# Fitting a minibinder to a PqqD family protein

Trp77 is the only tryptophan in the target, a PqqD family protein from Bacteroidales. It lies in the helical part of a site that also takes in strands and loops. All structures and outcomes here are computed predictions, not laboratory measurements.

Target sequence: MKIDNNYKLRDIAGECIVVNQGTEQVSMTRIISLNESARTLYEALQGKDFETEDAAKVLVDTYQISQEQALTDAAKWISGLQKCGIIE

Starting minibinder, 86 residues: NVPPKNQAYVYDENPEVMESLLDEPGAYQLLRDMLRTLERIGRKKEAEEPEDEEEARSLRSLRRFIRKNIRLLRRLVRIARRRPNQ

Here is the predicted structure of the unmutated complex.
Amino acid sequence: MKIDNNYKLRDIAGECIVVNQGTEQVSMTRIISLNESARTLYEALQGKDFETEDAAKVLVDTYQISQEQALTDAAKWISGLQKCGIIE
Amino acid sequence: NVPPKNQAYVYDENPEVMESLLDEPGAYQLLRDMLRTLERIGRKKEAEEPEDEEEARSLRSLRRFIRKNIRLLRRLVRIARRRPNQ
């Protein structure tokens, strides 16, 4: 799976924002706010083909949490972004 | 190191997408956190000065989106407060 290239990460005054304005000049359709760990995942995985285990490894390496917790958190992160079409 | 919750708050122009959040476990706390976050973003974007007409149009579109979603989220928070927490 991969992150859609049309979504760009922007840092707006201490908030991490991902904005898609669409390719068809449609008005703004969604805003995604990322907290620190979600931003870490986004930055680590953007531009790569990855699986849930790759995302979990990022969390384990960064936060020293268990593999089980990391897989749960990564699956939630992936599911949320798949529902809105950011992860393909 | 305290592991933060890895969150991606998605604000969608489609109110049905936002309303579906009422069915999530912990909907009240989720919607409150989403509302607080979007209000913070909105305050910062309302203070911005665009550099040209293209930025001005983009900023107006973003502000309109944020205001609509804030109004919707305020309503959803009130609804979620009255529902049993799942």

Each candidate is made from the reference, the best design so far, and compared with it. Replacements are always in the binder, and the partners they touch belong to the target.

## The N-terminal loop, strand and third helix

Problem 1. In K5L/F65M, the loop's Lys5 originally hydrogen-bonds through its backbone to Asn35 and Ser37, while Phe65, in the third helix, covers Met28 through Ile31. True or false: this pair would boost predicted affinity.

Solution. False; predicted affinity stays level, and the reference stands. Both new residues keep those contacts, probably because backbone bonds need no lysine and methionine is also hydrophobic.

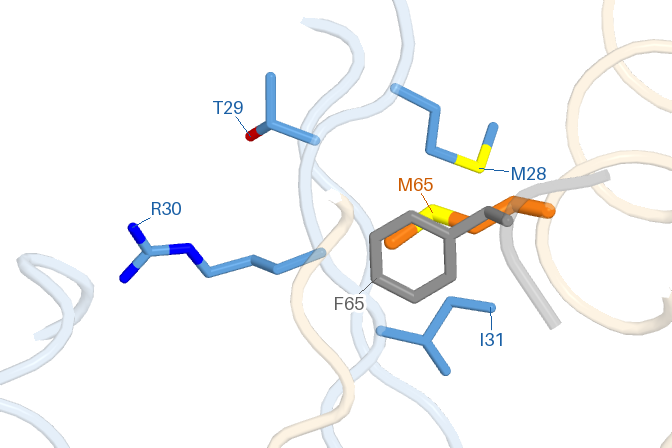
F65M beside target Met28 through Ile31, with the old side chain gray, the new one orange and target residues blue. These views use one predicted model apiece and draw its polar contacts as dashes; the description keeps to bonds found in a majority of the models.

Problem 2. The loop's Pro4 rests against Tyr63. Is P4R expected to enhance or reduce affinity?

Solution. Neither is expected, so the reference stays. Arg4 finds no lasting partner, suggesting that the proline's contact contributes little.

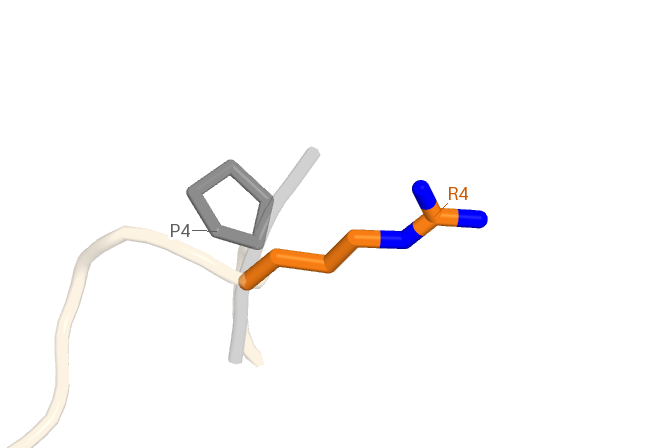
P4R, with the old binder overlaid on the new pose.

Problem 3. Gln7 touches and hydrogen-bonds to Asn35, and Phe65 covers Met28 through Ile31. Report the expected outcome of Q7T/F65D.

Solution. Binding is likely impaired, and the pair is dropped. No reliable pose emerges. A charge against hydrophobic residues could be costly, but this candidate cannot separate the replacements.

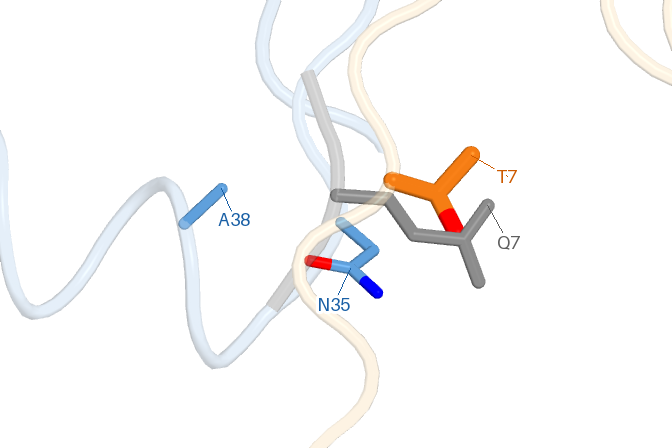
Q7T beside target Asn35 and Ala38.

Problem 4. The strand's Val10 contacts Arg30, Ile32 and Cys84, and Glu13, just beyond it, pairs backbones with Thr29. Should we worry about V10Y/E13P?

Solution. Yes, binding is predicted to worsen greatly, and the pair is discarded. The pose is uncertain. Tyrosine may crowd valine's space, and proline lacks a backbone amide hydrogen; either could disturb strand pairing.

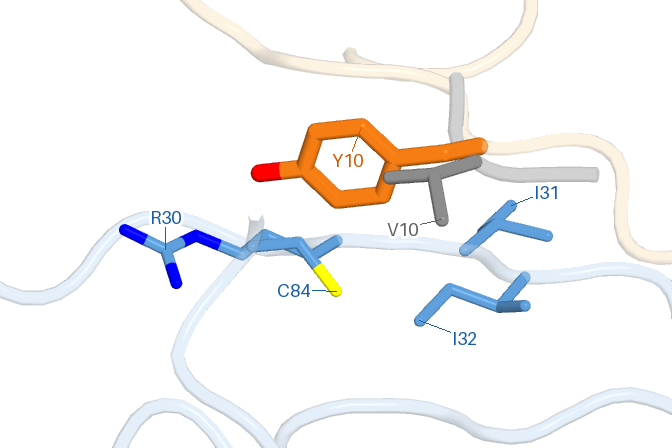
V10Y beside target Arg30, Ile31, Ile32 and Cys84.

Problem 5. The backbone of Lys5 bonds to Asn35 and Ser37. True or false: K5V would raise predicted affinity.

Solution. False; it stays about level, leaving the reference unchanged. Val5 keeps only the Asn35 bond. As with leucine, side-chain identity seems to matter little.

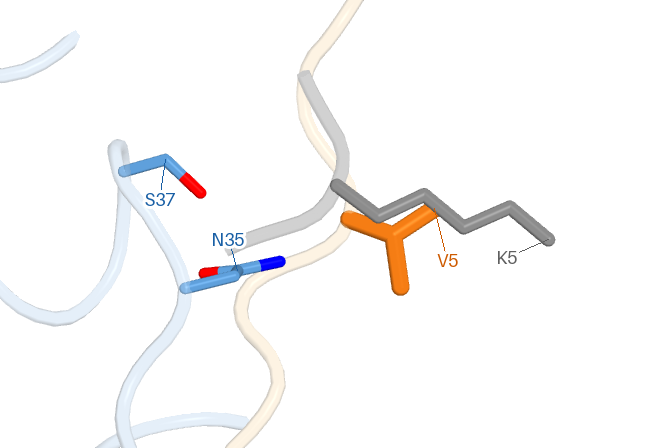
K5V beside target Asn35 and Ser37.

Problem 6. The strand's Tyr11 lies against Ile31 and pairs with its backbone. Is Y11M expected to enhance or reduce affinity?

Solution. A large reduction is expected, so tyrosine stays. No dependable pose results. The aromatic ring may support the paired strands in a way that flexible methionine cannot.

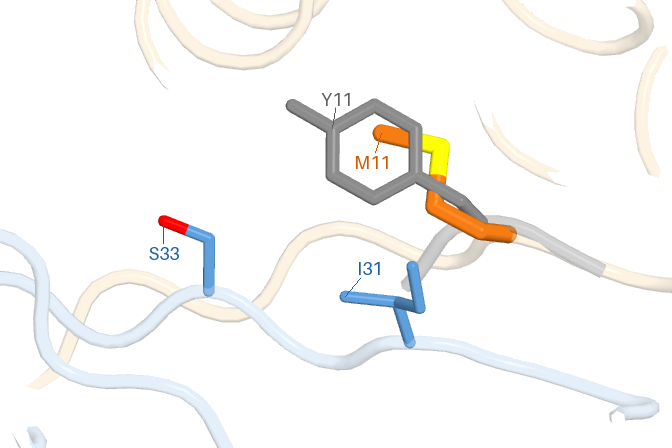
Y11M overlaid on the earlier pose, beside target Ile31 and Ser33.

Problem 7. Tyr9, also in the strand, pairs backbones with Ser33. Report the expected outcome of Y9D.

Solution. Binding is likely much impaired, and the reference holds. The candidate cannot be placed reliably. A backbone bond alone does not explain this, though aspartate's low strand propensity may contribute.

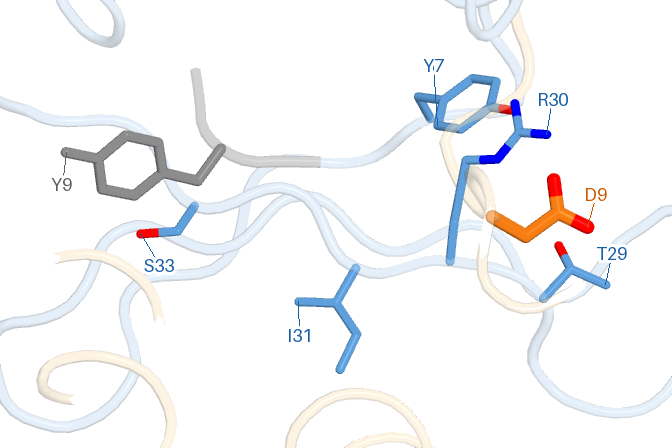
Y9D overlaid on the earlier pose, near target Tyr7, Ile31 and Ser33.

## The target's strand face and helical pocket

Problem 8. Ser58, in the third helix, has no regular partner. Is S58F cause for concern?

Solution. No, it should enhance binding, and this candidate becomes the reference. Phe58 meets Arg10, Val19 and Met28, probably burying nonpolar surface beyond serine's reach. The binder's Glu48 also takes over from Lys44 in bonding to the backbone of target Ala13.

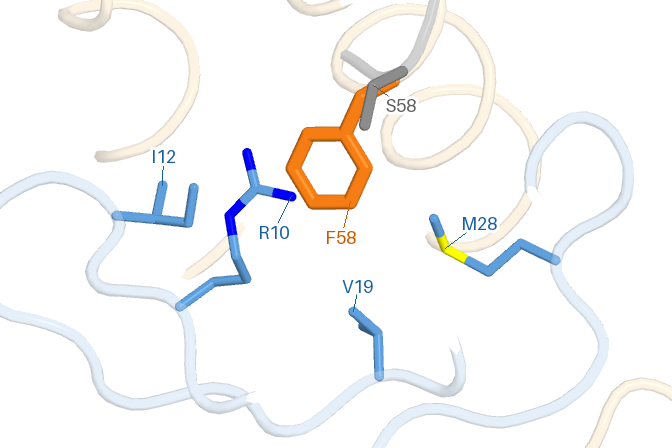
S58F near target Arg10, Ile12, Val19 and Met28, with the old binder overlaid.

Problem 9. The loop's Asn6 now touches Trp77 and bonds to the backbone of Asp73. True or false: N6P would boost predicted affinity.

Solution. True, predicted affinity rises, and N6P is carried forward. Pro6 nestles among Ser37, Ala38, Leu41, Leu59, Asp73 and Trp77. Its compact ring plausibly suits this largely hydrophobic pocket while stiffening the loop.

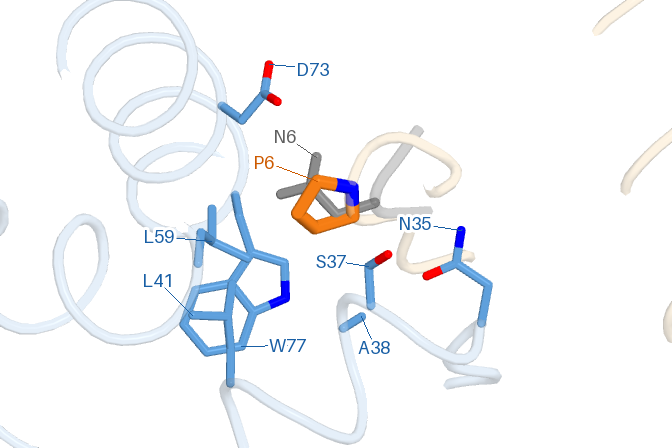
N6P among target Ser37, Ala38, Leu41, Leu59, Asp73 and Trp77.

Problem 10. Phe65 still covers Met28 through Ile31. Is F65D alone expected to enhance or reduce affinity?

Solution. It is expected to reduce it, so phenylalanine stays. Asp65 touches and hydrogen-bonds to Thr29 only, and the binder's Glu13 loses its backbone pairing there. The new polar contacts apparently cannot repay the lost hydrophobic coverage, which methionine preserves.

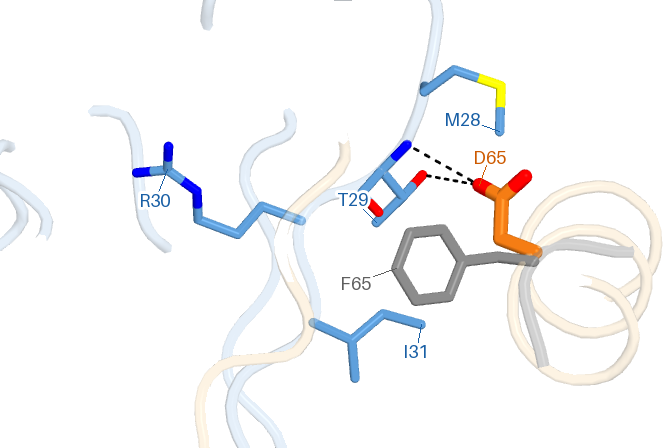
F65D beside target Met28 through Ile31.

## The binder's loops and strand

Problem 11. In this reference, the backbone of Pro4 bonds to Ser37, while the loop residue Glu48 no longer has a consistent partner. Report the expected outcome of P4R/E48M.

Solution. Binding is likely improved, and both replacements enter the reference. Arg4 leans on target Ile65, and Met48 on Ile12. The earlier neutral result for P4R points toward methionine's hydrophobic contact, but E48M is never tested alone.

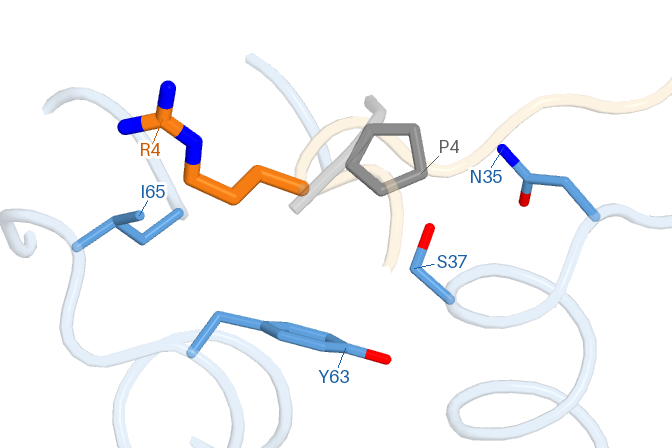
P4R near target Asn35, Ser37, Tyr63 and Ile65.

Problem 12. Pro6 occupies the Trp77 pocket, and the strand's Asp12 forms a salt bridge with Arg30. Should P6Q/D12Y worry us?

Solution. Yes, binding is predicted to worsen, and neither is kept. Gln6 makes only a backbone bond to Asn35, although the binder's Gln7 moves against Trp77. Tyr12 touches Arg30 without pairing charges. Losing either the proline's fit or the salt bridge could be responsible.

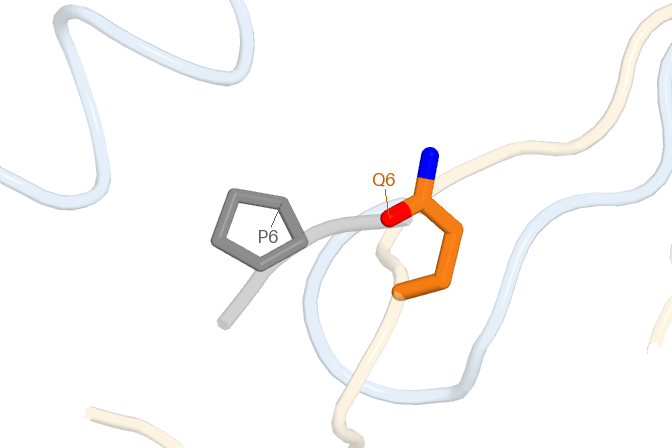
P6Q, with the old binder overlaid on the new pose.

## The second helix and the interface edges

Problem 13. Arg40, in the second helix, forms a salt bridge with Glu15. True or false: R40N would increase predicted affinity.

Solution. False; predicted affinity holds level, and the reference remains. Asn40 hydrogen-bonds to Glu15, so a neutral polar partner may suffice.

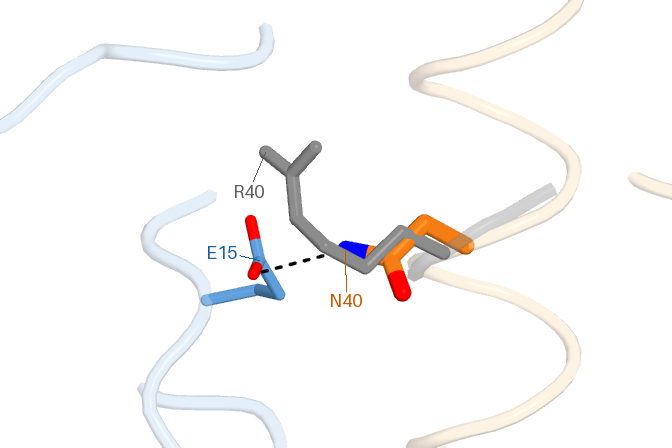
R40N beside target Glu15.

Problem 14. Near the N-terminus, Val2 touches Glu36, while Lys45, in the second helix, lies against Ile12. Is V2N/K45A expected to enhance or reduce affinity?

Solution. It is expected to enhance it, giving a new reference. Asn2 only grazes Asn35, and Ala45 scarcely reaches Ile12. These contacts do not explain the gain, and neither replacement can be credited alone.

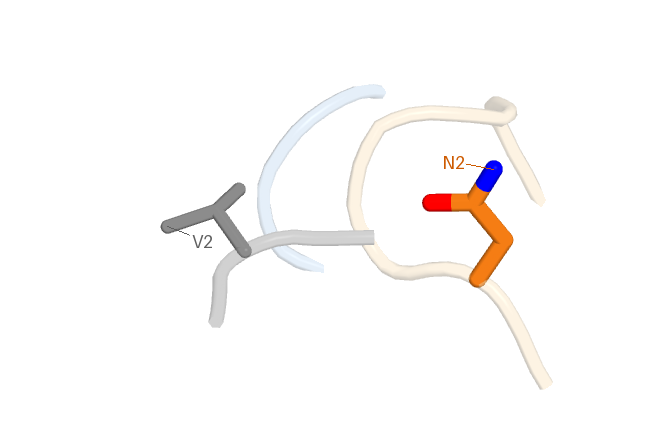
V2N, with the old binder overlaid on the new pose.

Problem 15. Ile41, in the second helix, contacts Glu15 and Ile17, while Ile66, in the third, brushes Ile31. Report the expected outcome of I41M/I66V.

Solution. Binding is likely comparable, so the reference is retained. Met41 keeps both partners and adds Ile31, while Val66 stays marginal. Exchanging hydrophobic side chains here seems to change little overall.

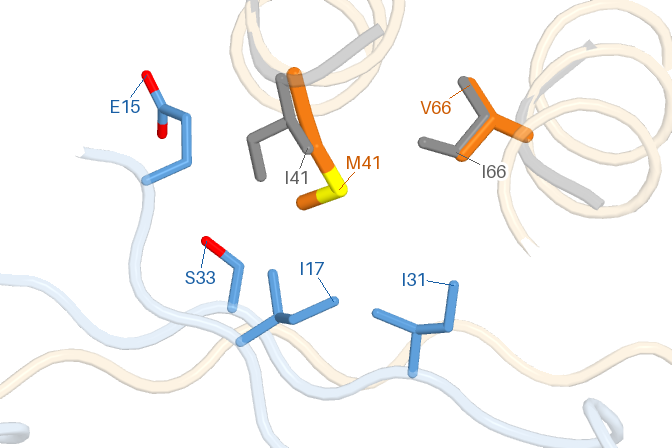
I41M/I66V near target Glu15, Ile17, Ile31 and Ser33.

Problem 16. Glu13 pairs backbones with Thr29, and Ile41 contacts Glu15 and Ile17. Is there reason to fear E13R/I41T?

Solution. No, predicted binding seems unaffected, and the reference stands. Arg13 preserves the pairing and adds a hydrogen bond to Ser27, while Thr41 loses Ile17. These changes may cancel, or both may be minor.

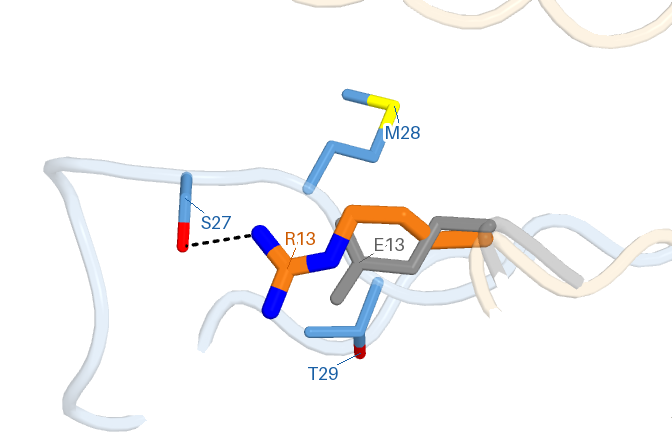
E13R beside target Ser27, Met28 and Thr29.

Problem 17. Tyr28, in the second helix, has no persistent contact, while Phe65 covers target Met28 through Ile31. True or false: Y28E/F65L would boost predicted affinity.

Solution. False; it stays level, and the pair is not adopted. Glu28 also lacks a partner. Leu65 covers the same stretch as phenylalanine, suggesting that hydrophobicity matters more than aromaticity there.

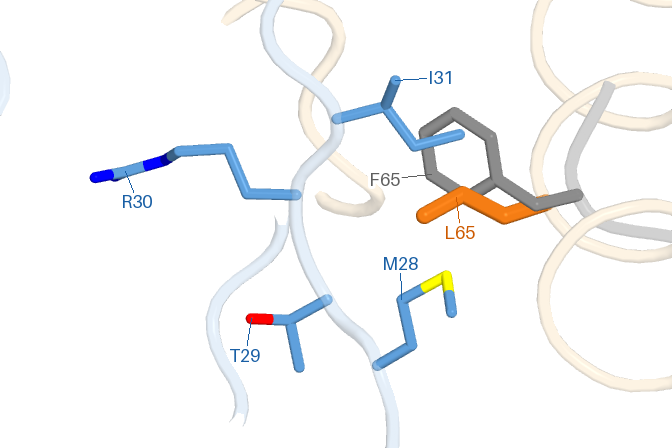
F65L beside target Met28 through Ile31.

Problem 18. The backbone of the loop's Pro3 bonds to both the backbone and side chain of Ser37. Is P3T expected to enhance or reduce affinity?

Solution. Neither is expected, and proline stays. Thr3 loses the backbone pairing but still bonds to Ser37, which may be enough.

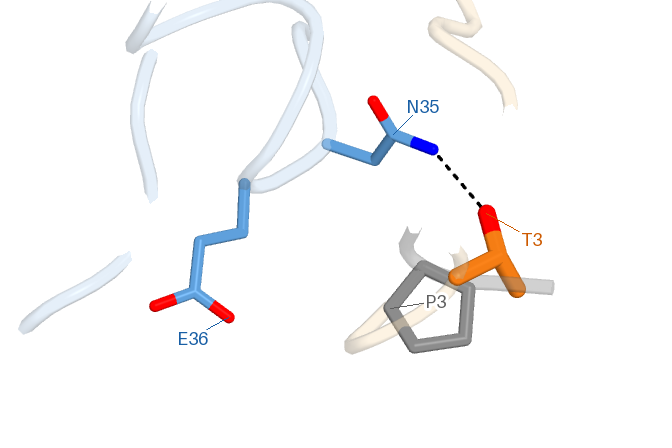
P3T beside target Asn35 and Glu36.

## The whole interface

The best design is candidate 14, which carries V2N/P4R/N6P/K45A/E48M/S58F. It is predicted to bind far better than the start, and its interface is modelled with confidence.

Final sequence: NNPRKPQAYVYDENPEVMESLLDEPGAYQLLRDMLRTLERIGRKAEAMEPEDEEEARFLRSLRRFIRKNIRLLRRLVRIARRRPNQ

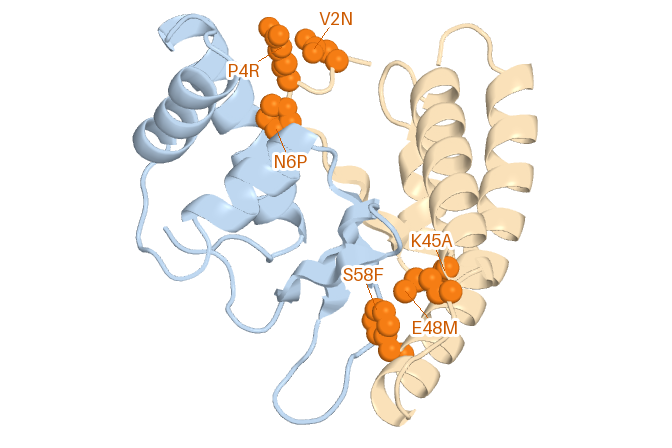
The final complex, with the target pale blue, the binder pale orange and side chains that differ from the start as orange spheres.

The predictions favor a binder whose backbone, at positions 7, 9, 11 and 13, pairs with target Asn35, Ser33, Ile31 and Thr29. Along that stretch they favor keeping Tyr9 and Tyr11 and, less certainly, a compact Val10 and an acidic Asp12 facing target Arg30.

Around the strand, they favor hydrophobic side chains: proline at position 6 in the target's Trp77 pocket, phenylalanine at 58 against Val19 and Met28, and phenylalanine, methionine or leucine at 65 over Met28 through Ile31. Methionine at 48 may help by covering target Ile12. Binder positions 3, 5, 40 and 41 appear more forgiving.

The predictions argue against aspartate at 9 or 65 and methionine at 11. They also disfavor the pairs V10Y/E13P and P6Q/D12Y, which suggests protecting both the strand pairing and the fit against the target's Trp77.